Q: How does a binder grip a surface where arginines and lysines crowd around nonpolar side chains? That is the problem posed by the UPF0235 protein GX536_01095, from an Actinomycetes bacterium.

The target: MYKGAPAVGVRVSPGAKQSRVQGTIGGKLKVRVAAPPEAGRANAAVLSLMAAQLGLHVSSLDIVAGSSSRDKVIAFRGIDTAGLRMRLAEVVKEAGSSG

The starting minibinder, 83 residues long: LARRAGIIRAEIEEVKRAMEELEAEYAEFRRQNPEKVRRFFEAWEAGGGGDDDEDDPVVEVANRYMNRMFVLRLRYEILEEAA

A model of the two together, with the target as the first chain:
Amino acid sequence: MYKGAPAVGVRVSPGAKQSRVQGTIGGKLKVRVAAPPEAGRANAAVLSLMAAQLGLHVSSLDIVAGSSSRDKVIAFRGIDTAGLRMRLAEVVKEAGSSG
Amino acid sequence: LARRAGIIRAEIEEVKRAMEELEAEYAEFRRQNPEKVRRFFEAWEAGGGGDDDEDDPVVEVANRYMNRMFVLRLRYEILEEAA
């Protein structure tokens, strides 16, 4: 939790052909984004991907830690912890179904 | 509330059992493939694992384990908070 908002750790791999949730590692989501690694572009791509995947407005998401790191923490306003956990489970199941 | 708590507790036990079964399955896989599993995790820590590796059977099993365990832990946490 970050200031009462639920949060999740994300490991980001920029420079991919397409943005997608690839899976999980060490309790974090592993995501790939179709954006260059610098100048905040990867951050914007991560937020857009996560908002789309979770069915939330991008304005409800903030990178609250690791803004210049591959390991980021994203907080989600307007959803409680249980709601976030349920949506994350769906995202991970969909990522795993490609196998 | 007692009926609801009993149902939630039964679901917690079912999730725990699923986690144990998944861990046992993966432990056997690791026993059969110790070097490939170790190298897989080292590659993940380094940020590797490009699209070409998705067809590797060892990568597929490791990814499935990590993803399913992640989902089971989320369910466990939801149920624990509700109990």

A: In general, it has to cover nonpolar surface while leaving each charge access to water or a partner. Every structure here is computed, and every verdict on binding comes from a predicted interface, with nothing measured.

Q: What comes of E54→Q, in a binder loop?

A: Predicted binding stays about the same, so the start remains the running best. The swap removes a negative charge, but neither version docks convincingly, leaving no contacts to compare.

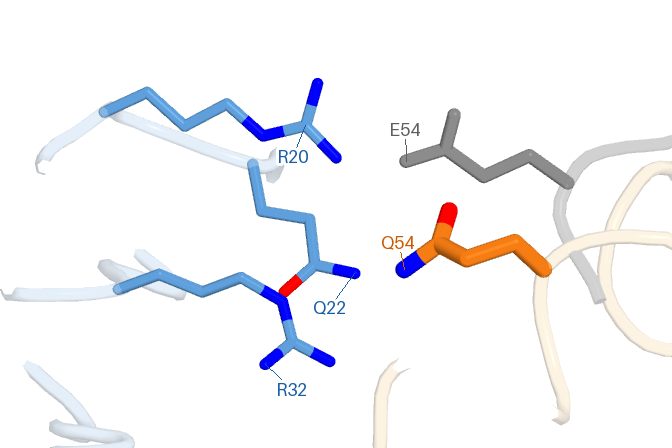
E54→Q, with the old side chain gray, the new one orange, and target R20, Q22 and R32 blue. In every panel, a dashed line is a polar contact in that particular model; the discussion ignores those that don't recur across predictions.

Q: And V71→P, in the binder's third helix?

A: It is predicted to diminish binding and is dropped. There is still no reliable placement to explain why, though proline breaks backbone hydrogen bonding and may distort the helix.

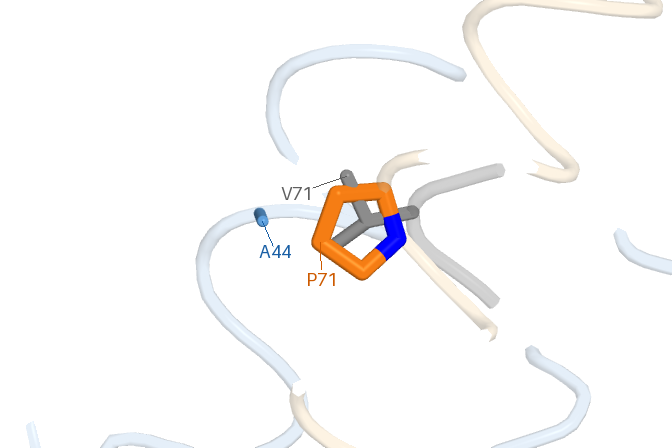
V71→P with target A44, the old binder overlaid on the new pose.

Q: What about R75→E, a turn further along?

A: This swap is predicted to boost binding and gives a new running best. The binder now takes a definite position, its E75 forming a salt bridge with target K93. Reversing the charge plausibly turns repulsion into attraction.

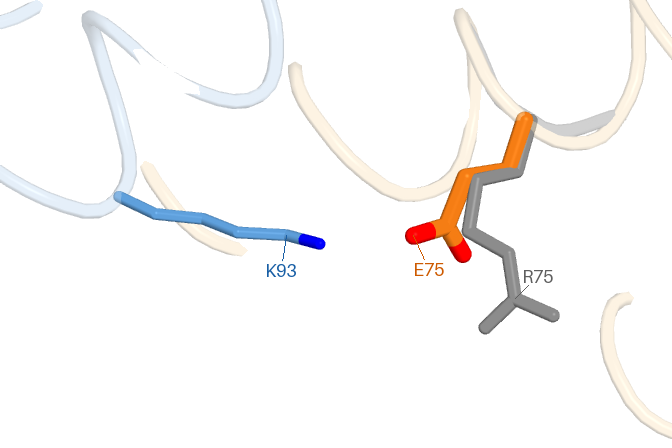
R75→E beside target K93.

Q: How does M66→H fare in the same helix?

A: It makes little difference to predicted binding and is set aside. Either residue lies against target I25 and hydrogen-bonds through the backbone to target T24. Binder F40 also gains contact with that isoleucine, without evident benefit.

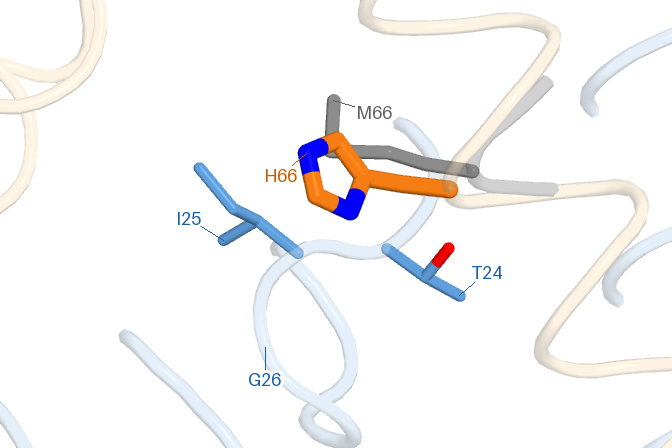
M66→H with target T24, I25 and G26.

Q: What follows from E77→Y/E81→K, near the end of the binder's third helix?

A: The pair is predicted to diminish binding sharply and is dropped. Both glutamates form salt bridges with target R85, and the variant no longer docks reliably. Losing those bridges while adding a positive charge is a likely cause.

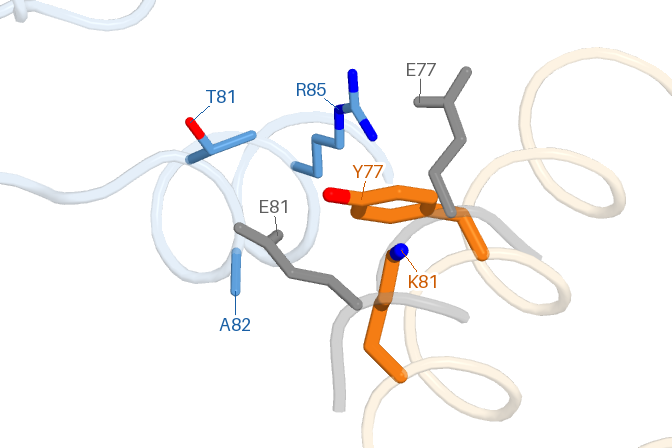
E77→Y/E81→K with target T81, A82 and R85.

Q: And W44→Y/D52→E, in the second helix and the following loop?

A: Predicted binding holds level, and neither swap is kept. Tyrosine still covers target I25 and now rests on target R11, but loses tryptophan's backbone hydrogen bond to that arginine and its contact with target K30. The salt bridge from binder D52 to target R32 also goes, so it seems dispensable here.

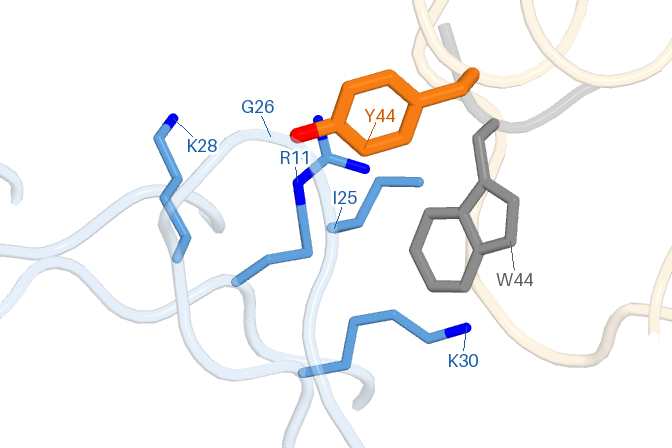
W44→Y with target R11, I25, K28 and K30.

Q: Suppose F41→Y/M66→H changes the second and third helices together?

A: A boost in binding is predicted, and both swaps join the running best. Binder Y41 reaches target I25, where phenylalanine has no lasting contact, and binder F40 joins it. Binder H66 keeps methionine's contacts. Since M66→H alone changes little, the tyrosine probably matters, by itself or with the histidine.

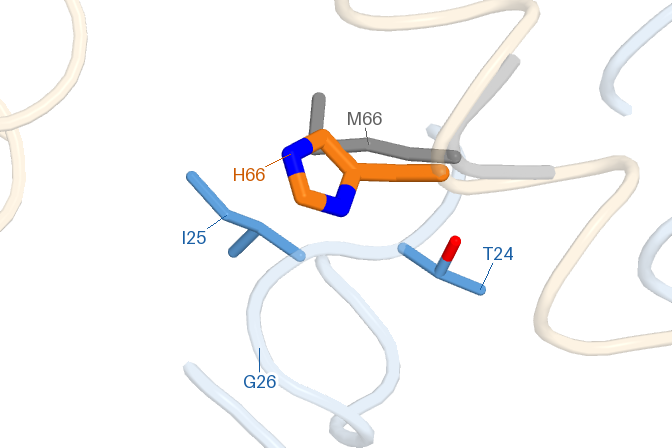
M66→H beside target T24, I25 and G26.

Q: What does G6→R do in the first helix?

A: Predicted binding is essentially unchanged, so glycine stays. Neither residue has a stable partner on the target.

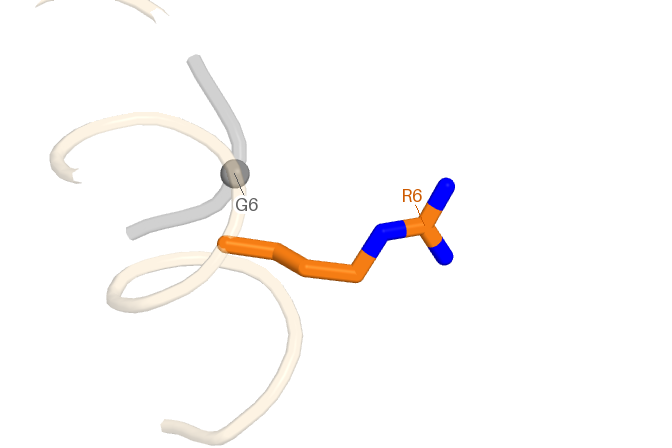
G6→R, with no target residue near enough to draw.

Q: And the amides, E77→N/E81→Q?

A: They are predicted to diminish binding and are discarded. Binder N77 still leans on target R85, and binder Q81 grazes target A82 and R85, but both salt bridges vanish. Polarity alone apparently cannot replace the negative charge.

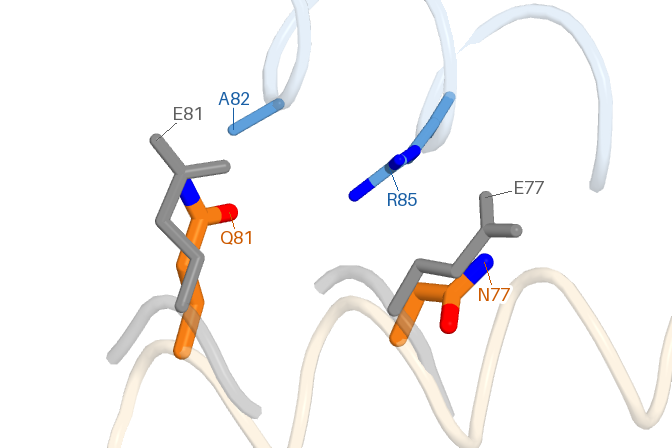
E77→N/E81→Q with target A82 and R85.

Q: How about F40→A/L74→F, in the second and third helices?

A: The pair is predicted to diminish binding greatly, so neither swap is kept. Binder F40 covers target I25, and binder L74 fits against target R85, L88 and A89; the variant finds no dependable placement. Alanine may leave a gap, phenylalanine may crowd the target helix, or both.

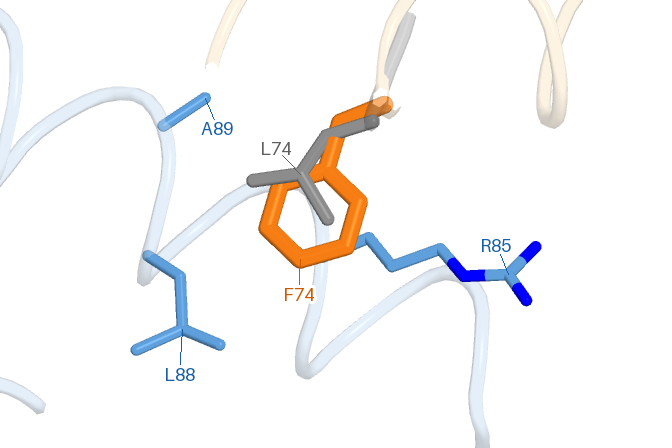
L74→F with target R85, L88 and A89.

Q: What happens with Y41→I?

A: It is predicted to diminish binding, and tyrosine stays. The shorter isoleucine only brushes target I25, where the ring sits snugly, and binder N63 loses its hydrogen bond to target K30. New links from binder A46 and D51 to target R70 and R32, respectively, seem not to compensate.

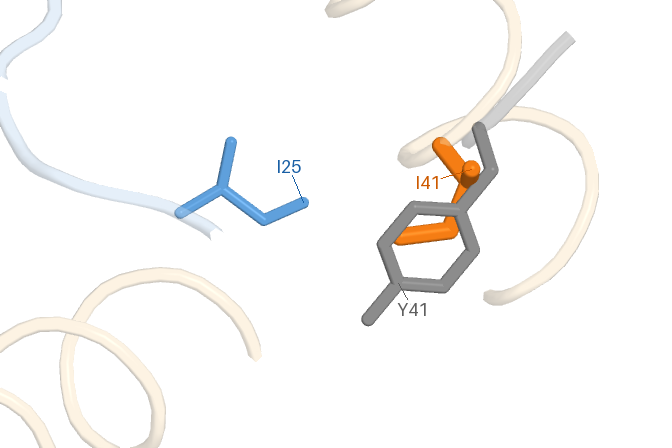
Y41→I beside target I25.

Q: And F70→Q/E81→D, both in the third helix?

A: This variant is predicted to diminish binding severely and is rejected. Binder F70 nestles among target T24, G27, L29 and V92, and after the swaps no convincing complex forms. Polar glutamine probably suits that largely nonpolar patch poorly, though shortening the acid paired with target R85 may contribute.

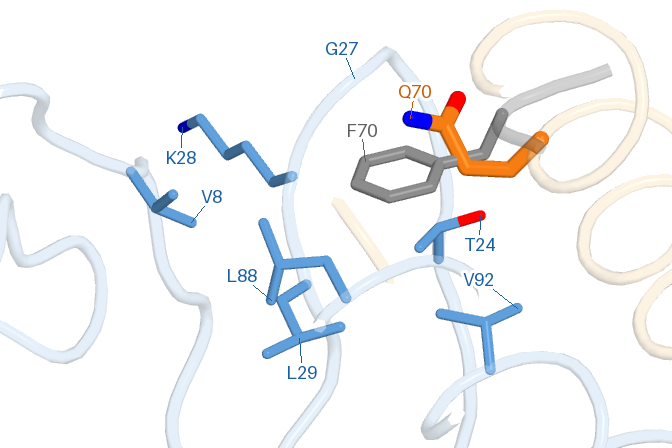
F70→Q among target T24, G27, L29, L88 and V92.

Q: What does W44→Y do on its own?

A: It leaves predicted binding about level, so tryptophan remains. Tyrosine keeps the contacts with target R11 and I25, adds a hydrogen bond to that arginine, and lets go of target K30. Binder D51 gains a salt bridge to target R32.

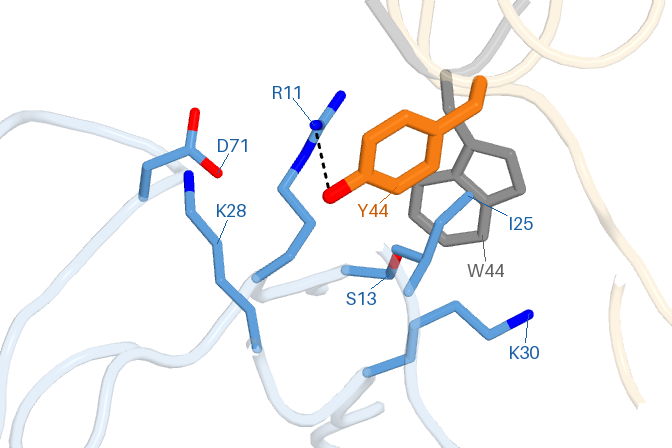
W44→Y with target R11, S13, I25 and K30.

Q: How does G49→D/L74→V turn out, in the loop and third helix?

A: Together they are predicted to boost binding, and both carry forward. Unlike glycine, binder D49 just reaches target R70. Valine keeps target R85 and A89 but releases target L88, while binder F70 gains target L88 and A89, and binder W44 gains target K28. Binder H66 and N67 lose hydrogen bonds to target T24. The smaller valine may let the phenylalanine settle in, but neither swap is tested alone.

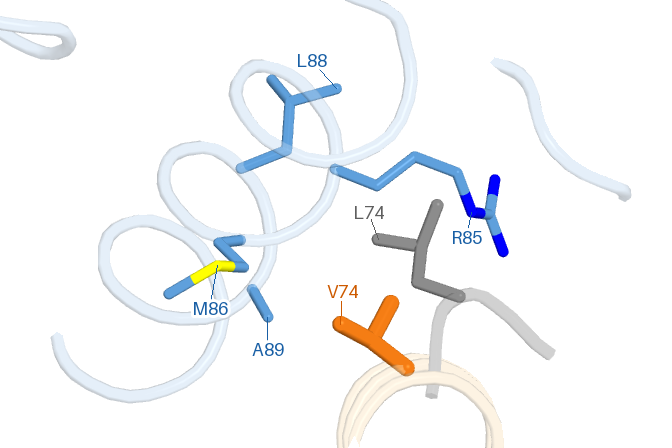
L74→V with target R85, M86, L88 and A89.

Q: And W44→Y on this running best?

A: No appreciable shift in binding is predicted, and the swap is not adopted. Tyrosine holds target R11, I25 and K30 but loses target K28. Binder Y41 and H66 regain contacts with target I25 and T24, respectively, while binder E54 loses its salt bridge to target R20. Either aromatic ring seems to serve.

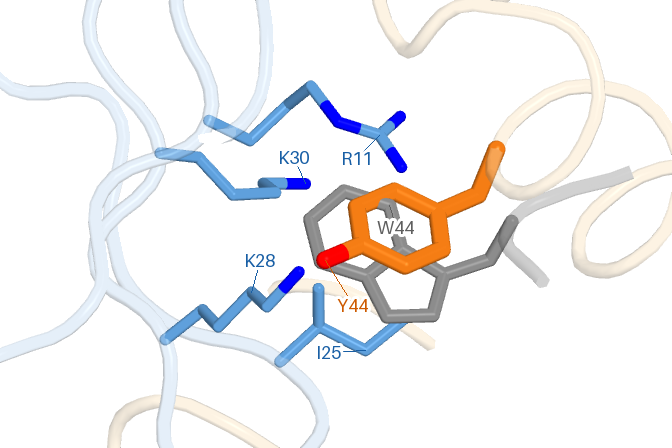
W44→Y beside target R11, I25, K28 and K30.

Q: What about E60→Q, in the third helix?

A: Predicted binding hardly moves, and the running best stands. Neither side chain engages the target steadily.

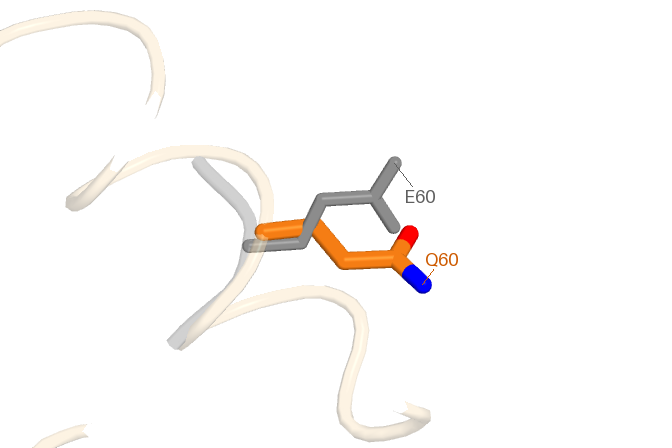
E60→Q, with no target residue in drawing range.

Q: And L1→S/D55→G, at the binder's amino terminus and in its loop?

A: The pair is predicted to boost binding and enters the running best. Neither position holds the target before or after, so direct contacts do not explain it. Binder G50 gains a backbone hydrogen bond to target K30 and binder E54 loses its bridge to target R20, perhaps because glycine lets the loop rearrange.

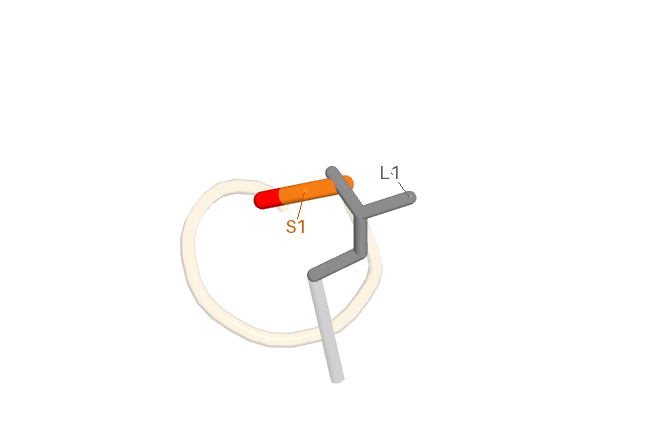
L1→S, with no target residue close enough to show.

Q: What does the charge reversal E81→R do?

A: Predicted binding is much the same, so glutamate stays. By now binder E81 only grazes target A82, and arginine rests against that alanine. With no salt bridge left at this position, there seems little to lose.

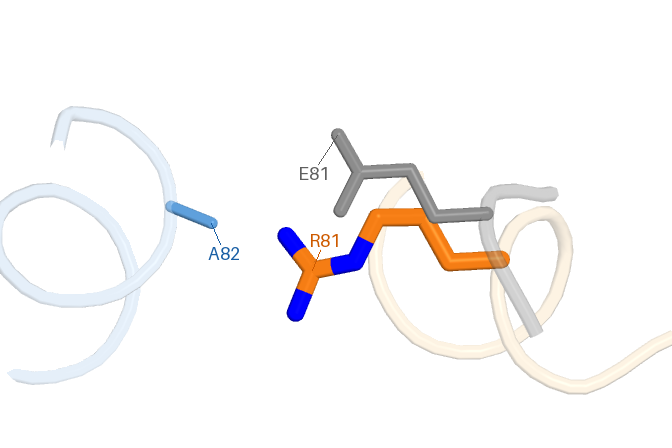
E81→R beside target A82.

Q: Which design comes out best overall?

A: The one carrying L1→S/F41→Y/G49→D/D55→G/M66→H/L74→V/R75→E. Together these swaps are predicted to boost binding greatly over the start, with a confidently modelled interface.

Its sequence: SARRAGIIRAEIEEVKRAMEELEAEYAEFRRQNPEKVRRFYEAWEAGGDGDDDEGDPVVEVANRYHNRMFVLRVEYEILEEAA

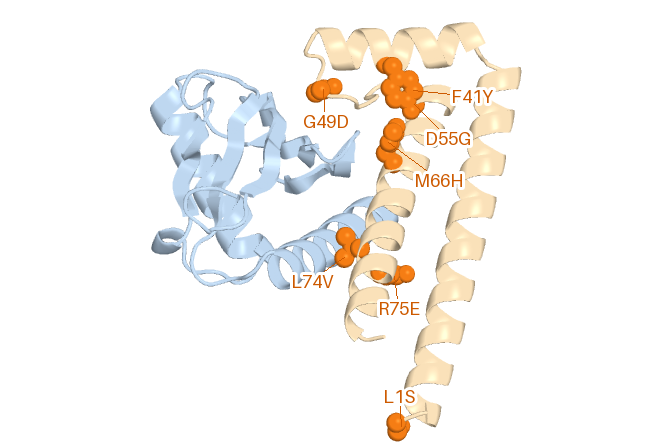
The whole final complex, target pale blue and binder pale orange, with side chains that differ from the start as orange spheres.

Q: So what does this target want from a binder?

A: The predictions favor a nonpolar helix face, with binder F70, V71, V74 and I78 along the target helix from R85 to K93. They also favor rings around target I25, supplied by binder F40, W44 and H66, with tyrosine tolerated at 44. Binder N63 and N67 add hydrogen bonds to target K30 and T24.

Acids suit the surrounding positive charges in these models. Binder E77 pairs with target R85, and a glycine-rich loop presents binder D49, D51 and D53 to target R32 while its backbone hydrogen-bonds to target R11, K30 and R70. The variants that introduce binder E75 and Y41 are favored, though neither residue is among the final steady contacts.

The predictions argue against proline at binder position 71, isoleucine at 41, and removing both acids near target R85. They also disfavor a small residue at binder position 40 combined with a bulky one at 74, and a polar residue at 70 combined with a shorter acid at 81.